# A nanobody interface on a phage tail protein

The nanobody covers a surface of the phage tail protein made up of an N-terminal helix, the strands and loops beside it, and a loop near the C terminus. Every structure and every effect on binding described here comes from computation, not experiment.

Target sequence: MDYNSIIQTVLGLIREETGHAVIVANGTGKQPVYPFCTYTVTSPYLPQHRGIEEQGVLTEDIELVFSFTWVSNSHIEAISLAQQTAAYFKTAEARQKLHDNGLAWVRNDGFGNRDTFITIDTERRHGFDTRFRTRVTHGEANAEVFDSVRIENTGG

Starting nanobody: QWQLVESGGGLVQAGGSLRLSCTASGFSISNIAMGWYRQTAGNEREWVALILSDGTSFYADSVKGRFTISRDNAKNTVYLQMNSLKPEDTAVYYCTAETLQRGLRIETYWGQGTPVTVSS

The two are predicted to dock like this:
């Protein structure tokens, strides 16, 4: 399961469709200018069935859920970008790009206000959850956990 | 100890071209998404482009059609070819590595930046 590739594909689609930054919720680093989107992978592994095991290799279909929140100093802008993003995943263009990367869009859920009372005076938040489906294979032991996706230094 | 080192920045006339390079040391980029951000004076950093390990590329609207991101994993290097440059492309350009950390969070690691000035 290559979560880095999945996450980067989905984020890349949003960055390209909207022209705005997409960053991890509660991440390190400097906050982008408004508007921007945050993500969390709320459900990273939702098996859809038992899968098929052959010769020690399990193949199964899974779903995963992203939670997206648009953040802006404008309430209408946050709503509009959330709507644009949610609708984009339904388009043939987005589904083709997802399919080219081994992903299928399933549905959006929970479209709504995400304001917090602590920040509502300075920023507005609106978002939704998006569910994707992919096929994974377990038992590929020649792919070691020390793949180059690990960067041990966080810049000091 | 890891580093991302940008090069290729400088002064160029509007309509001209530059090619930025970013070489990683202390880790392999082969399975890492690499990208570019830029920062103009008095503003926040702005995303420019991203290239995944398989070569899938994404661009900000402001640079689409003019900039091309590419990678050479054998040289541990990512490139940004910048054509048809405009004065508004004037910025410090930062190379980035985006990788998965604990908790399925993508973290961004930054180079020191290379300045690009586009004169009218």
């Amino acid at each position: 399961m290559d979560y880095n590739s999945i996450i980067q594909t989905v984020l890349g689609l949003i960055r390209e469709e909207t022209g705005h930054a997409v960053i991890v919720a509660n991440g390190t680093g400097k906050q982008p200018v408004y508007p921007f989107c945050t993500y969390t992978v709320t459900s990273p592994y939702l098996p859809q069935h038992r899968g098929i095991e052959e010769q020690g290799v399990l193949t199964e279909d899974i779903e995963l859920v992203f939670s997206f929140t648009w953040v802006s100093n404008s309430h209408i802008e946050a709503i509009s970008l959330a709507q644009q993003t949610a609708a984009y995943f339904k388009t043939a263009e987005a589904r083709q790009k997802l399919h080219d990367n081994g992903l299928a869009w399933v549905r959006n859920d929970g479209f709504g206000n995400r304001d917090t009372f602590i920040t509502i005076d300075t920023e507005r938040r609106h978002g939704f959850d998006t569910r994707f489906r992919t096929r994974v294979t377990h038992g590929e032991a020649n792919a070691e956990v020390f793949d180059s996706v690990r960067i041990e230094n966080t810049g000091g | 100890q890891w580093q991302l080192v940008e090069s290729g920045g400088g002064l160029v006339q509007a309509g001209g071209s530059l090619r930025l390079s970013c070489t990683a040391s202390g880790f392999s980029i082969s399975n890492i998404a690499m990208g570019w951000y830029r920062q103009t004076a008095g503003n926040e950093r702005e995303w420019v482009a991203l290239i995944l390990s398989d070569g899938t590329s994404f661009y900000a609207d402001s640079v689409k059609g003019r900039f091309t991101i590419s990678r050479d994993n054998a040289k541990n290097t990512v490139y940004l070819q910048m054509n048809s440059l405009k004065p508004e492309d004037t910025a410090v350009y930062y190379c980035t590595a985006e990788t998965l950390q604990r908790g399925l969070r993508i973290e961004t690691y930054w180079g020191q930046g290379t300045p690009v000035t586009v004169s009218s």

Residues are numbered sequentially along each chain, not by an antibody scheme. Each mutant is built on and compared with the reference, the best design so far, which at first is the starting nanobody.

## CDR3 and the target helix

Glu98Gln removes the charge from a CDR3 residue that forms a salt bridge with target Arg15 and hydrogen bonds through its backbone to target Gln8. Carrying this change, the binder is predicted to attach far less firmly. The mutant has no reliable modelled pose. Glutamine is nearly the size of glutamate, so the lost charge pairing is the likely cause.

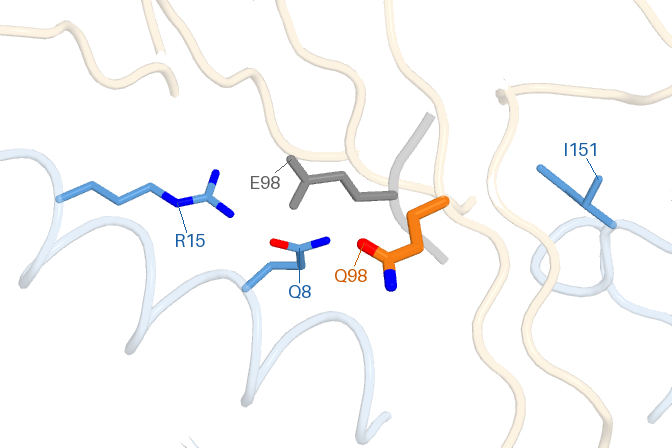
Glu98Gln laid onto the reference pose, with the old side chain gray, the new one orange, and target Gln8, Arg15 and Ile151 blue. In every panel, a dashed line is a polar contact in that particular model; the text counts only contacts that most of the models share.

Leu100Tyr puts an aromatic ring in place of a leucine that rests against target Tyr3 and Asn4. Computationally, this mutant binds much less favorably than the reference. Its placement on the target is uncertain, but the start of the helix may have too little room for a larger, more rigid side chain.

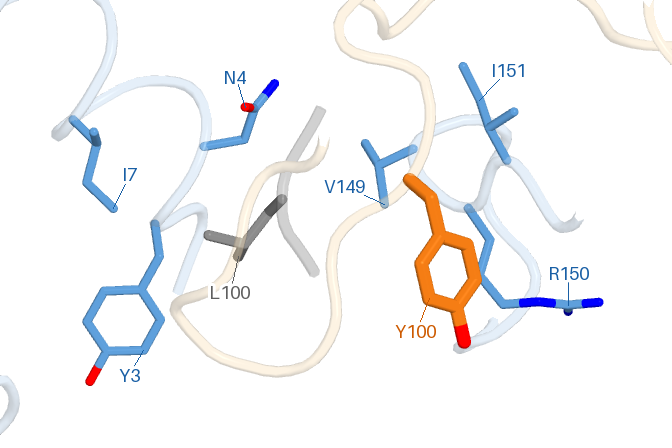
Leu100Tyr laid onto the reference pose, near target Tyr3, Asn4, Ile7 and Ile151.

Gln101Gly removes a CDR3 side chain that has no lasting contact with the target. Given this change, the binder is expected to bind better, and the mutant becomes the reference. Glycine makes no lasting contact either, so direct interactions do not explain the gain. It may let the loop adopt a backbone shape that seats its neighbors more comfortably.

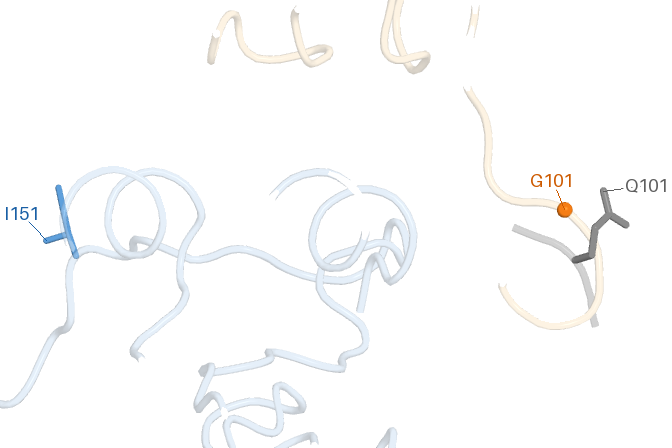
Gln101Gly, shown with target Ile151.

## CDR2 and CDR3 across the helix and strands

Leu52Asn makes a CDR2 position polar where leucine lies against target Gln8 and Thr9. Predicted binding goes down sharply. Asparagine still touches Gln8 but forms no hydrogen bond. Although some contacts appear elsewhere, binder Ser57 and Phe58 let go of target Lys97, and binder Glu98 loses its bond to Gln8. In this pose, the amide probably gives up water without gaining a partner.

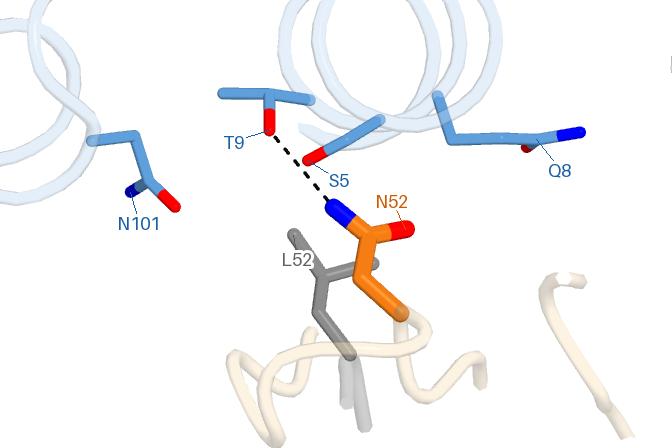
Leu52Asn among target Ser5, Gln8, Thr9 and Asn101.

Tyr59Phe/Leu100Trp alters two loops. The backbone of binder Tyr59 bonds to target Glu16, while Leu100 contacts target Tyr3, Asn4 and Ile7 and bonds through its backbone to Asn4. The pair greatly weakens computed affinity, and no dependable pose emerges. The changes are not separated, but the result agrees with Leu100Tyr in suggesting that a large ring fits poorly at position 100.

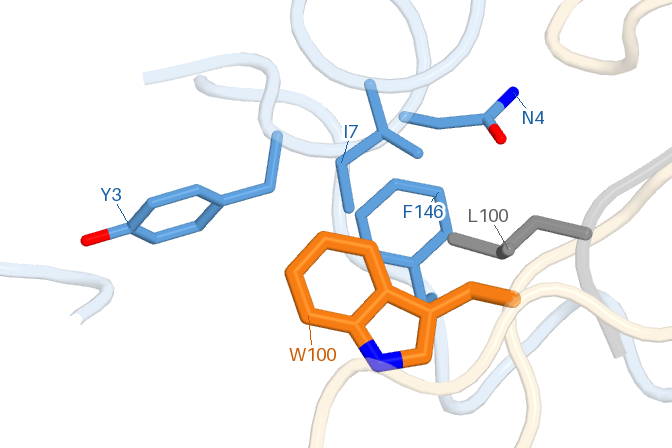
Leu100Trp beside target Tyr3, Asn4, Ile7 and Phe146.

Arg105Phe/Ile106Val changes adjacent CDR3 residues. Arg105 leans on target Val24 and hydrogen bonds to target Thr28, while Ile106 touches target Ile7 and Gln8 and makes a backbone bond to target Tyr39. These changes are expected to lower affinity substantially. The mutant cannot be placed with confidence. Phenylalanine lacks arginine's hydrogen-bonding groups and valine fills less space than isoleucine, so either could be responsible.

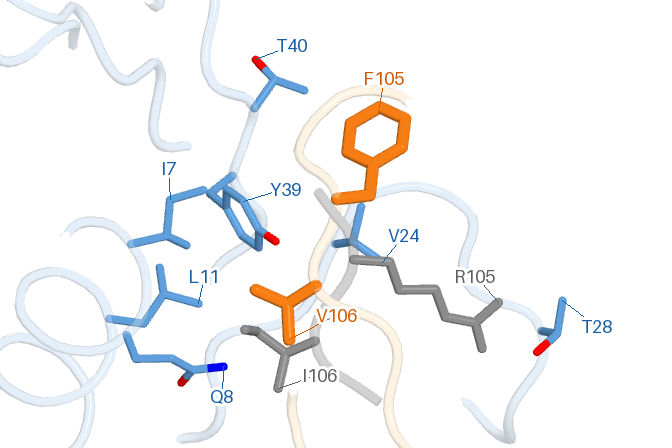
Arg105Phe/Ile106Val with target Ile7, Gln8, Val24, Thr28 and Tyr39.

Thr56Asn/Ser57Thr affects CDR2, where Thr56 hydrogen bonds to target Asn101 and the Ser57 backbone bonds to target Lys97. With both changes, the binder is predicted to hold on far less firmly. Asn56 keeps the bond to Asn101, but Thr57 loses Lys97 and only grazes target Glu16. Binder Phe58 also leaves Lys97, and binder Arg45 comes near the like-charged target Lys30. These costs may outweigh new bonds from binder Arg105 to the target backbone.

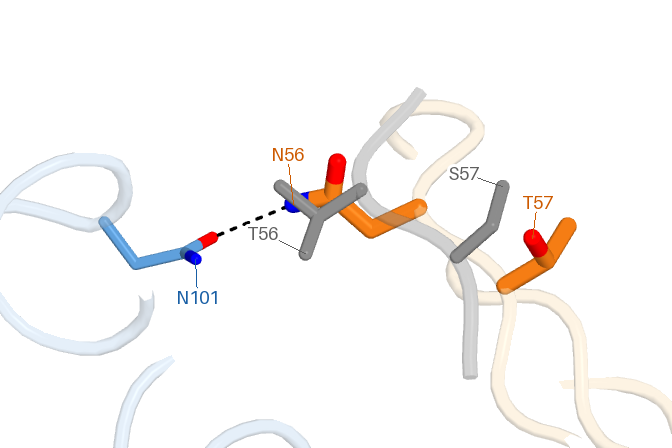
Thr56Asn/Ser57Thr beside target Asn101.

Arg105Pro replaces the arginine that reaches target Val24 and Thr28. In the computation, this mutant compares very unfavorably with the reference, and its pose is unresolved. Proline cannot make arginine's side-chain hydrogen bonds, and its ring may also distort the backbone next to binder Ile106, which bonds to target Tyr39.

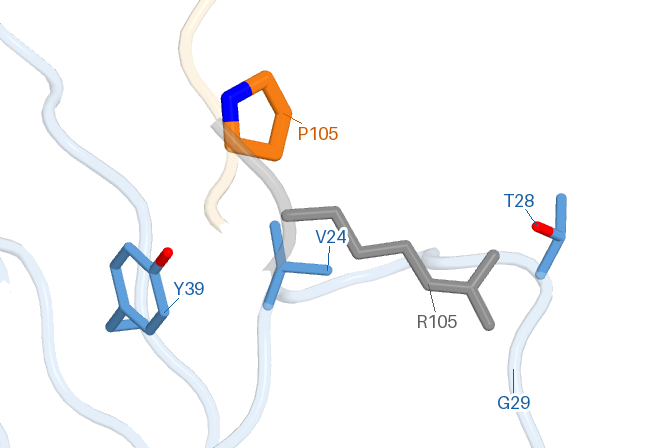
Arg105Pro near target Val24, Thr28, Gly29 and Tyr39.

Ser57Asp/Phe58Asp brings two acidic residues into CDR2. Ser57 bonds through its backbone to target Lys97, and Phe58 covers target Gly12, Leu13, Glu16 and Lys97. With this pair, the binder is expected to bind much worse. No trustworthy pose results. A glycine leaves a flat patch on a helix that suits an aromatic ring, so the mutant plausibly loses that cover while placing negative charge near Glu16.

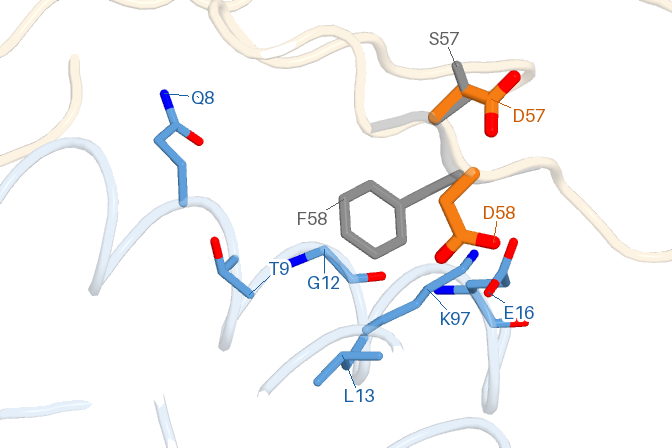
Ser57Asp/Phe58Asp laid onto the reference pose, with target Gly12, Leu13, Glu16 and Lys97.

## Position 52 and the edges of the interface

Leu52Asn/Arg102Pro replaces the leucine on target Gln8 and Thr9, along with a CDR3 arginine that has no persistent target contact. Modelled binding goes up, and this mutant becomes the reference. Asn52 now hydrogen bonds to target Thr9 and the backbone of target Ser5, while Pro102 makes no persistent contact. Since Leu52Asn alone does badly on the same reference, proline appears to make the difference, perhaps by shaping CDR3 so that the binder sits where the amide finds partners.

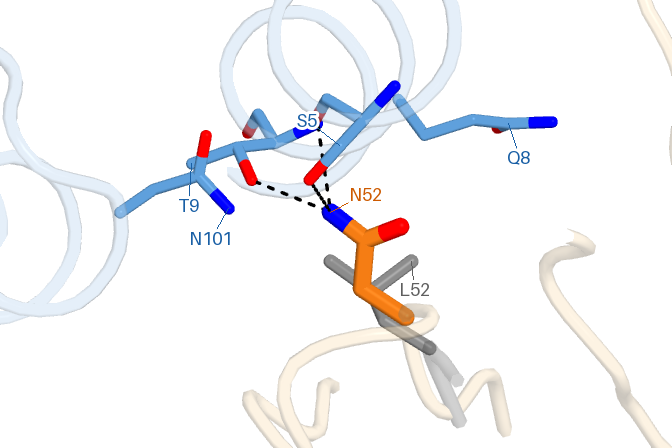
Leu52Asn with target Ser5, Gln8, Thr9 and Asn101.

Asn52Leu/Thr99Val/Thr108Ile makes three binder positions hydrophobic. Asn52 bonds to target Ser5 and Thr9, Thr99 brushes target Asn4 and Gln8, and Thr108 has no stable contact. The set improves predicted affinity and is carried forward. Leu52 rests on Gln8, Val99 has no stable contact, and Ile108 just reaches target Ile23. The pose shifts, bringing framework Glu44 against target Pro32 and Val33 and pairing the backbone of binder Arg45 with that of Val33. These contacts may explain the gain, though no single change can be credited.

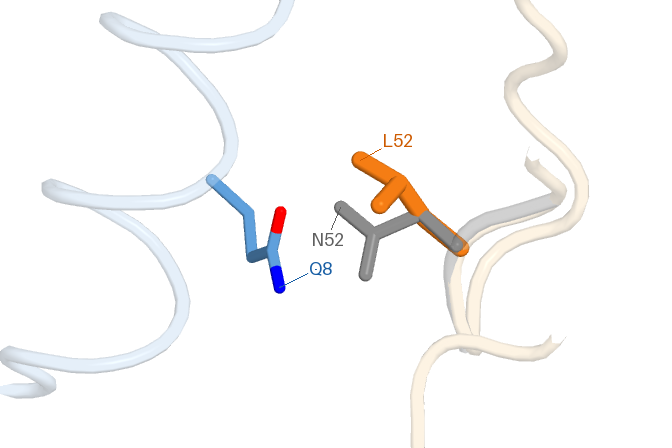
Asn52Leu beside target Gln8, with the previous binder laid onto the new pose.

Asn31Ser/Arg105Leu changes a CDR1 residue that skims target Asn4, and the arginine that now lies on target Val24 and bonds to the backbone of target Ala25 and Asn26. The pair is expected to lower affinity greatly. Ser31 still skims Asn4 and Leu105 keeps Val24, but the hydrogen bonds vanish, and a shift in pose costs framework contacts with target Pro32 and Val33. As with phenylalanine and proline, the loss of arginine's polar tip is a plausible cause.

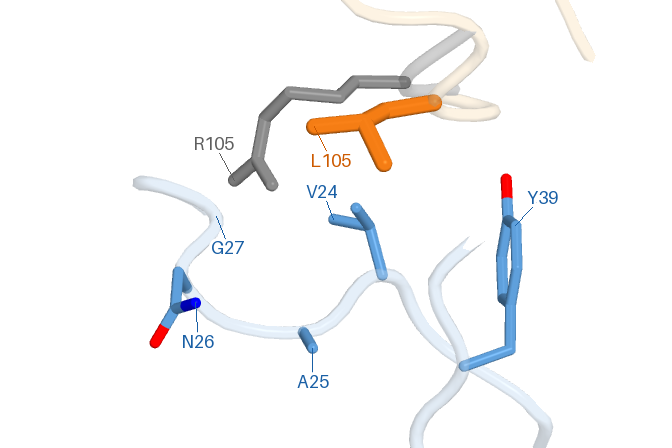
Arg105Leu beside target Val24, Ala25, Asn26 and Gly27.

Ile29Val/Ser57Thr alters two binder residues, neither of which consistently touches the target in this reference. Carrying them, the binder is predicted to attach less firmly. The new side chains make no consistent contact either, so the contacts leave this result unexplained.

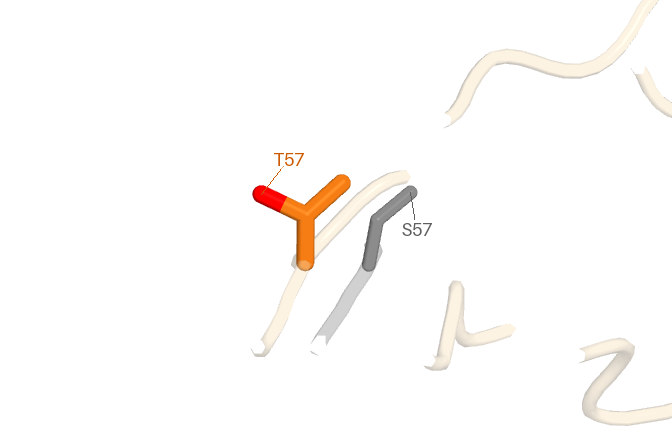
Ser57Thr, with no target residue near enough to draw.

## The CDR2 face and the hydrophobic side of CDR3

Leu50Ile/Phe58Asp/Ile106Leu changes three residues facing the helix. Leu50 lies on target Arg15, Phe58 on target Gly12 and Glu16, and Ile106 on target Ile7 and Gln8, with its backbone bonded to target Tyr39. Computationally, the mutant binds far less favorably than the reference. It settles into no reliable pose. Phe58Asp is the most drastic change and also appears in an earlier poor mutant, but altered branching at 50 or 106 may contribute.

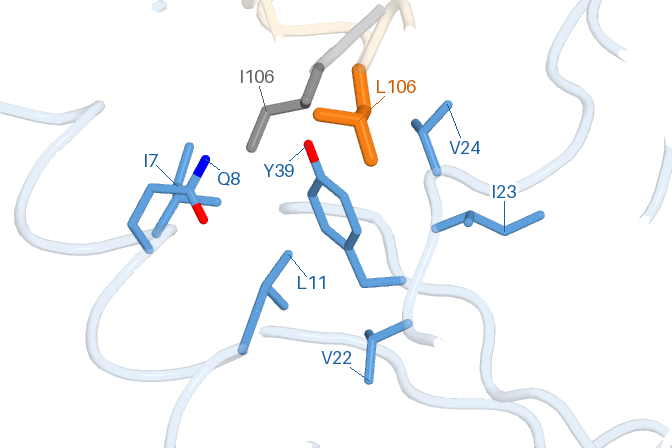
Ile106Leu laid onto the reference pose, among target Ile7, Gln8, Leu11 and Tyr39.

Tyr59His/Leu104Gln replaces a tyrosine that lightly touches target Arg15 and Gly19, and a leucine nestled against target Tyr3, Val41 and Pro44. Given these changes, the binder is predicted to bind much worse. The His59 backbone bonds to target Glu16. Gln104 keeps a backbone bond to target Tyr39 and both touches and bonds to Val41, but loses Tyr3 and Pro44. The pose also shifts, shedding framework contacts. The added hydrogen bonds probably do not repay the lost hydrophobic packing.

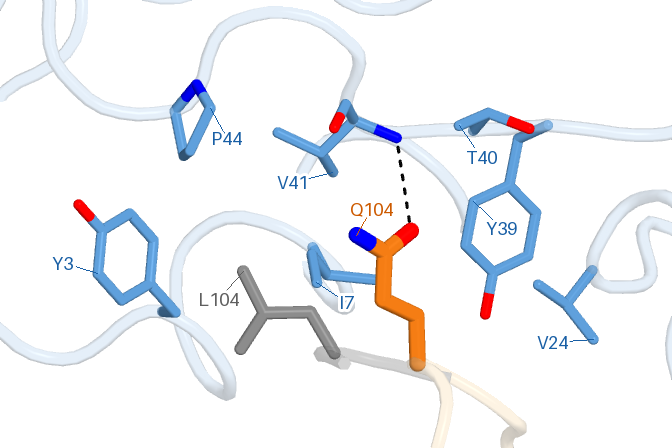
Leu104Gln among target Tyr3, Tyr39, Val41 and Pro44.

Leu50Tyr enlarges the CDR2 residue lying against target Arg15. Predicted binding goes down. Tyrosine still contacts Arg15, and the binder moves so that its Phe27 and Tyr109 meet target Ile151 and its Phe58 meets target Leu13. These added contacts do not explain the decline, though the ring may crowd the arginine that binder Glu98 pairs with.

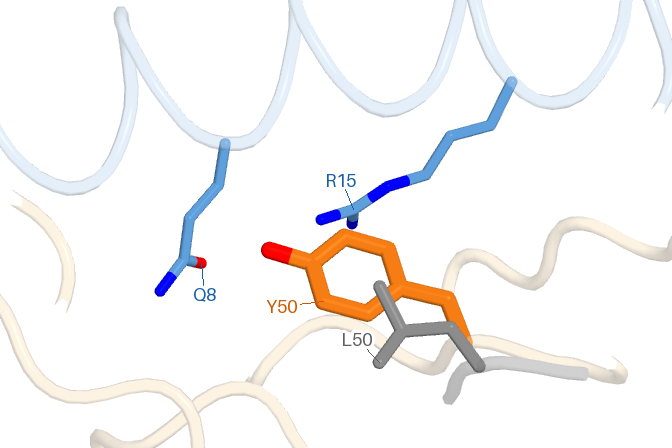
Leu50Tyr beside target Gln8 and Arg15.

Leu100Ala/Ile106Val trims two CDR3 side chains, the first resting on target Tyr3 and Asn4 and the second on target Ile7 and Gln8. The pair strongly weakens modelled affinity. Ala100 reaches only Asn4, and Val106 keeps its backbone bond to target Tyr39 but loses the side-chain packing. Both appear too short to fill the space against the helix, although their separate costs are unknown.

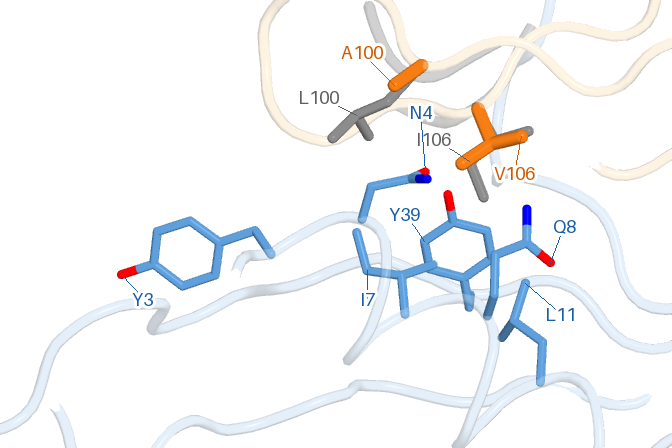
Leu100Ala/Ile106Val with target Tyr3, Asn4, Ile7, Gln8 and Tyr39.

Leu52Asn, now on a reference containing Val99, Pro102 and Ile108, replaces a leucine that touches target Gln8. The change is expected to raise affinity, and it is kept. Asn52 lies against Gln8 and hydrogen bonds to its backbone. The pose shifts, so that the backbone of binder Asn31 bonds to target Asn4 and Gln8, and that of binder Ser53 to Gln8. Across the mutants at this position, asparagine seems to pay off only when its amide finds a partner.

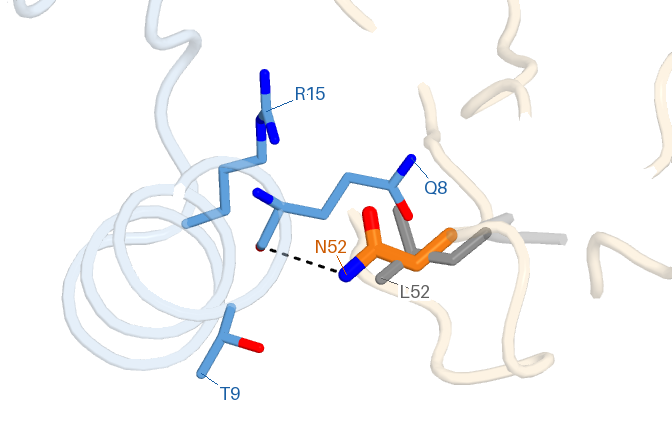
Leu52Asn beside target Gln8, Thr9 and Arg15.

## The whole interface

The best design overall carries Leu52Asn/Thr99Val/Gln101Gly/Arg102Pro/Thr108Ile. It is predicted to bind far better than the starting nanobody, and its interface is modelled with confidence.

Final sequence: QWQLVESGGGLVQAGGSLRLSCTASGFSISNIAMGWYRQTAGNEREWVALINSDGTSFYADSVKGRFTISRDNAKNTVYLQMNSLKPEDTAVYYCTAEVLGPGLRIEIYWGQGTPVTVSS

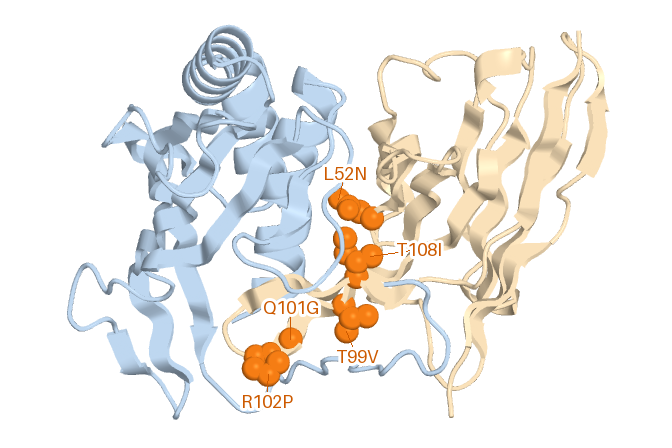
The final complex, with the target pale blue, the binder pale orange, and side chains that differ from the start as orange spheres.

The predictions favor a binder that meets the target helix with both charge and close packing. Binder Glu98 supplies the negative charge for target Arg15, with binder Trp47 and Leu50 against the same arginine and the Phe58 ring over target Gly12. In CDR3, the favored residues are the medium-sized aliphatics Leu100, Leu104 and Ile106, which cover the patch around target Tyr3, Ile7 and Val41, and Arg105, which reaches the backbone of target Ala25 and Asn26. At the margins, framework residues 44 to 46 meet target Pro32 and Val33, while binder Trp2 and Tyr109 cover target Val149 to Ile151.

The predictions also favor Gly101 and, alongside Asn52, Pro102, probably for loop shape. Asparagine suits position 52 only where it can hydrogen bond to the helix, and Val99 and Ile108 are never tested alone. The changes to avoid are neutralizing position 98, placing large rings at 50 or 100, and replacing Arg105. On the evidence of combined changes, the predictions also disfavor shortening 100 and 106, making 104 polar, putting threonine at 57, and bringing acidic residues to 57 and 58 near target Glu16.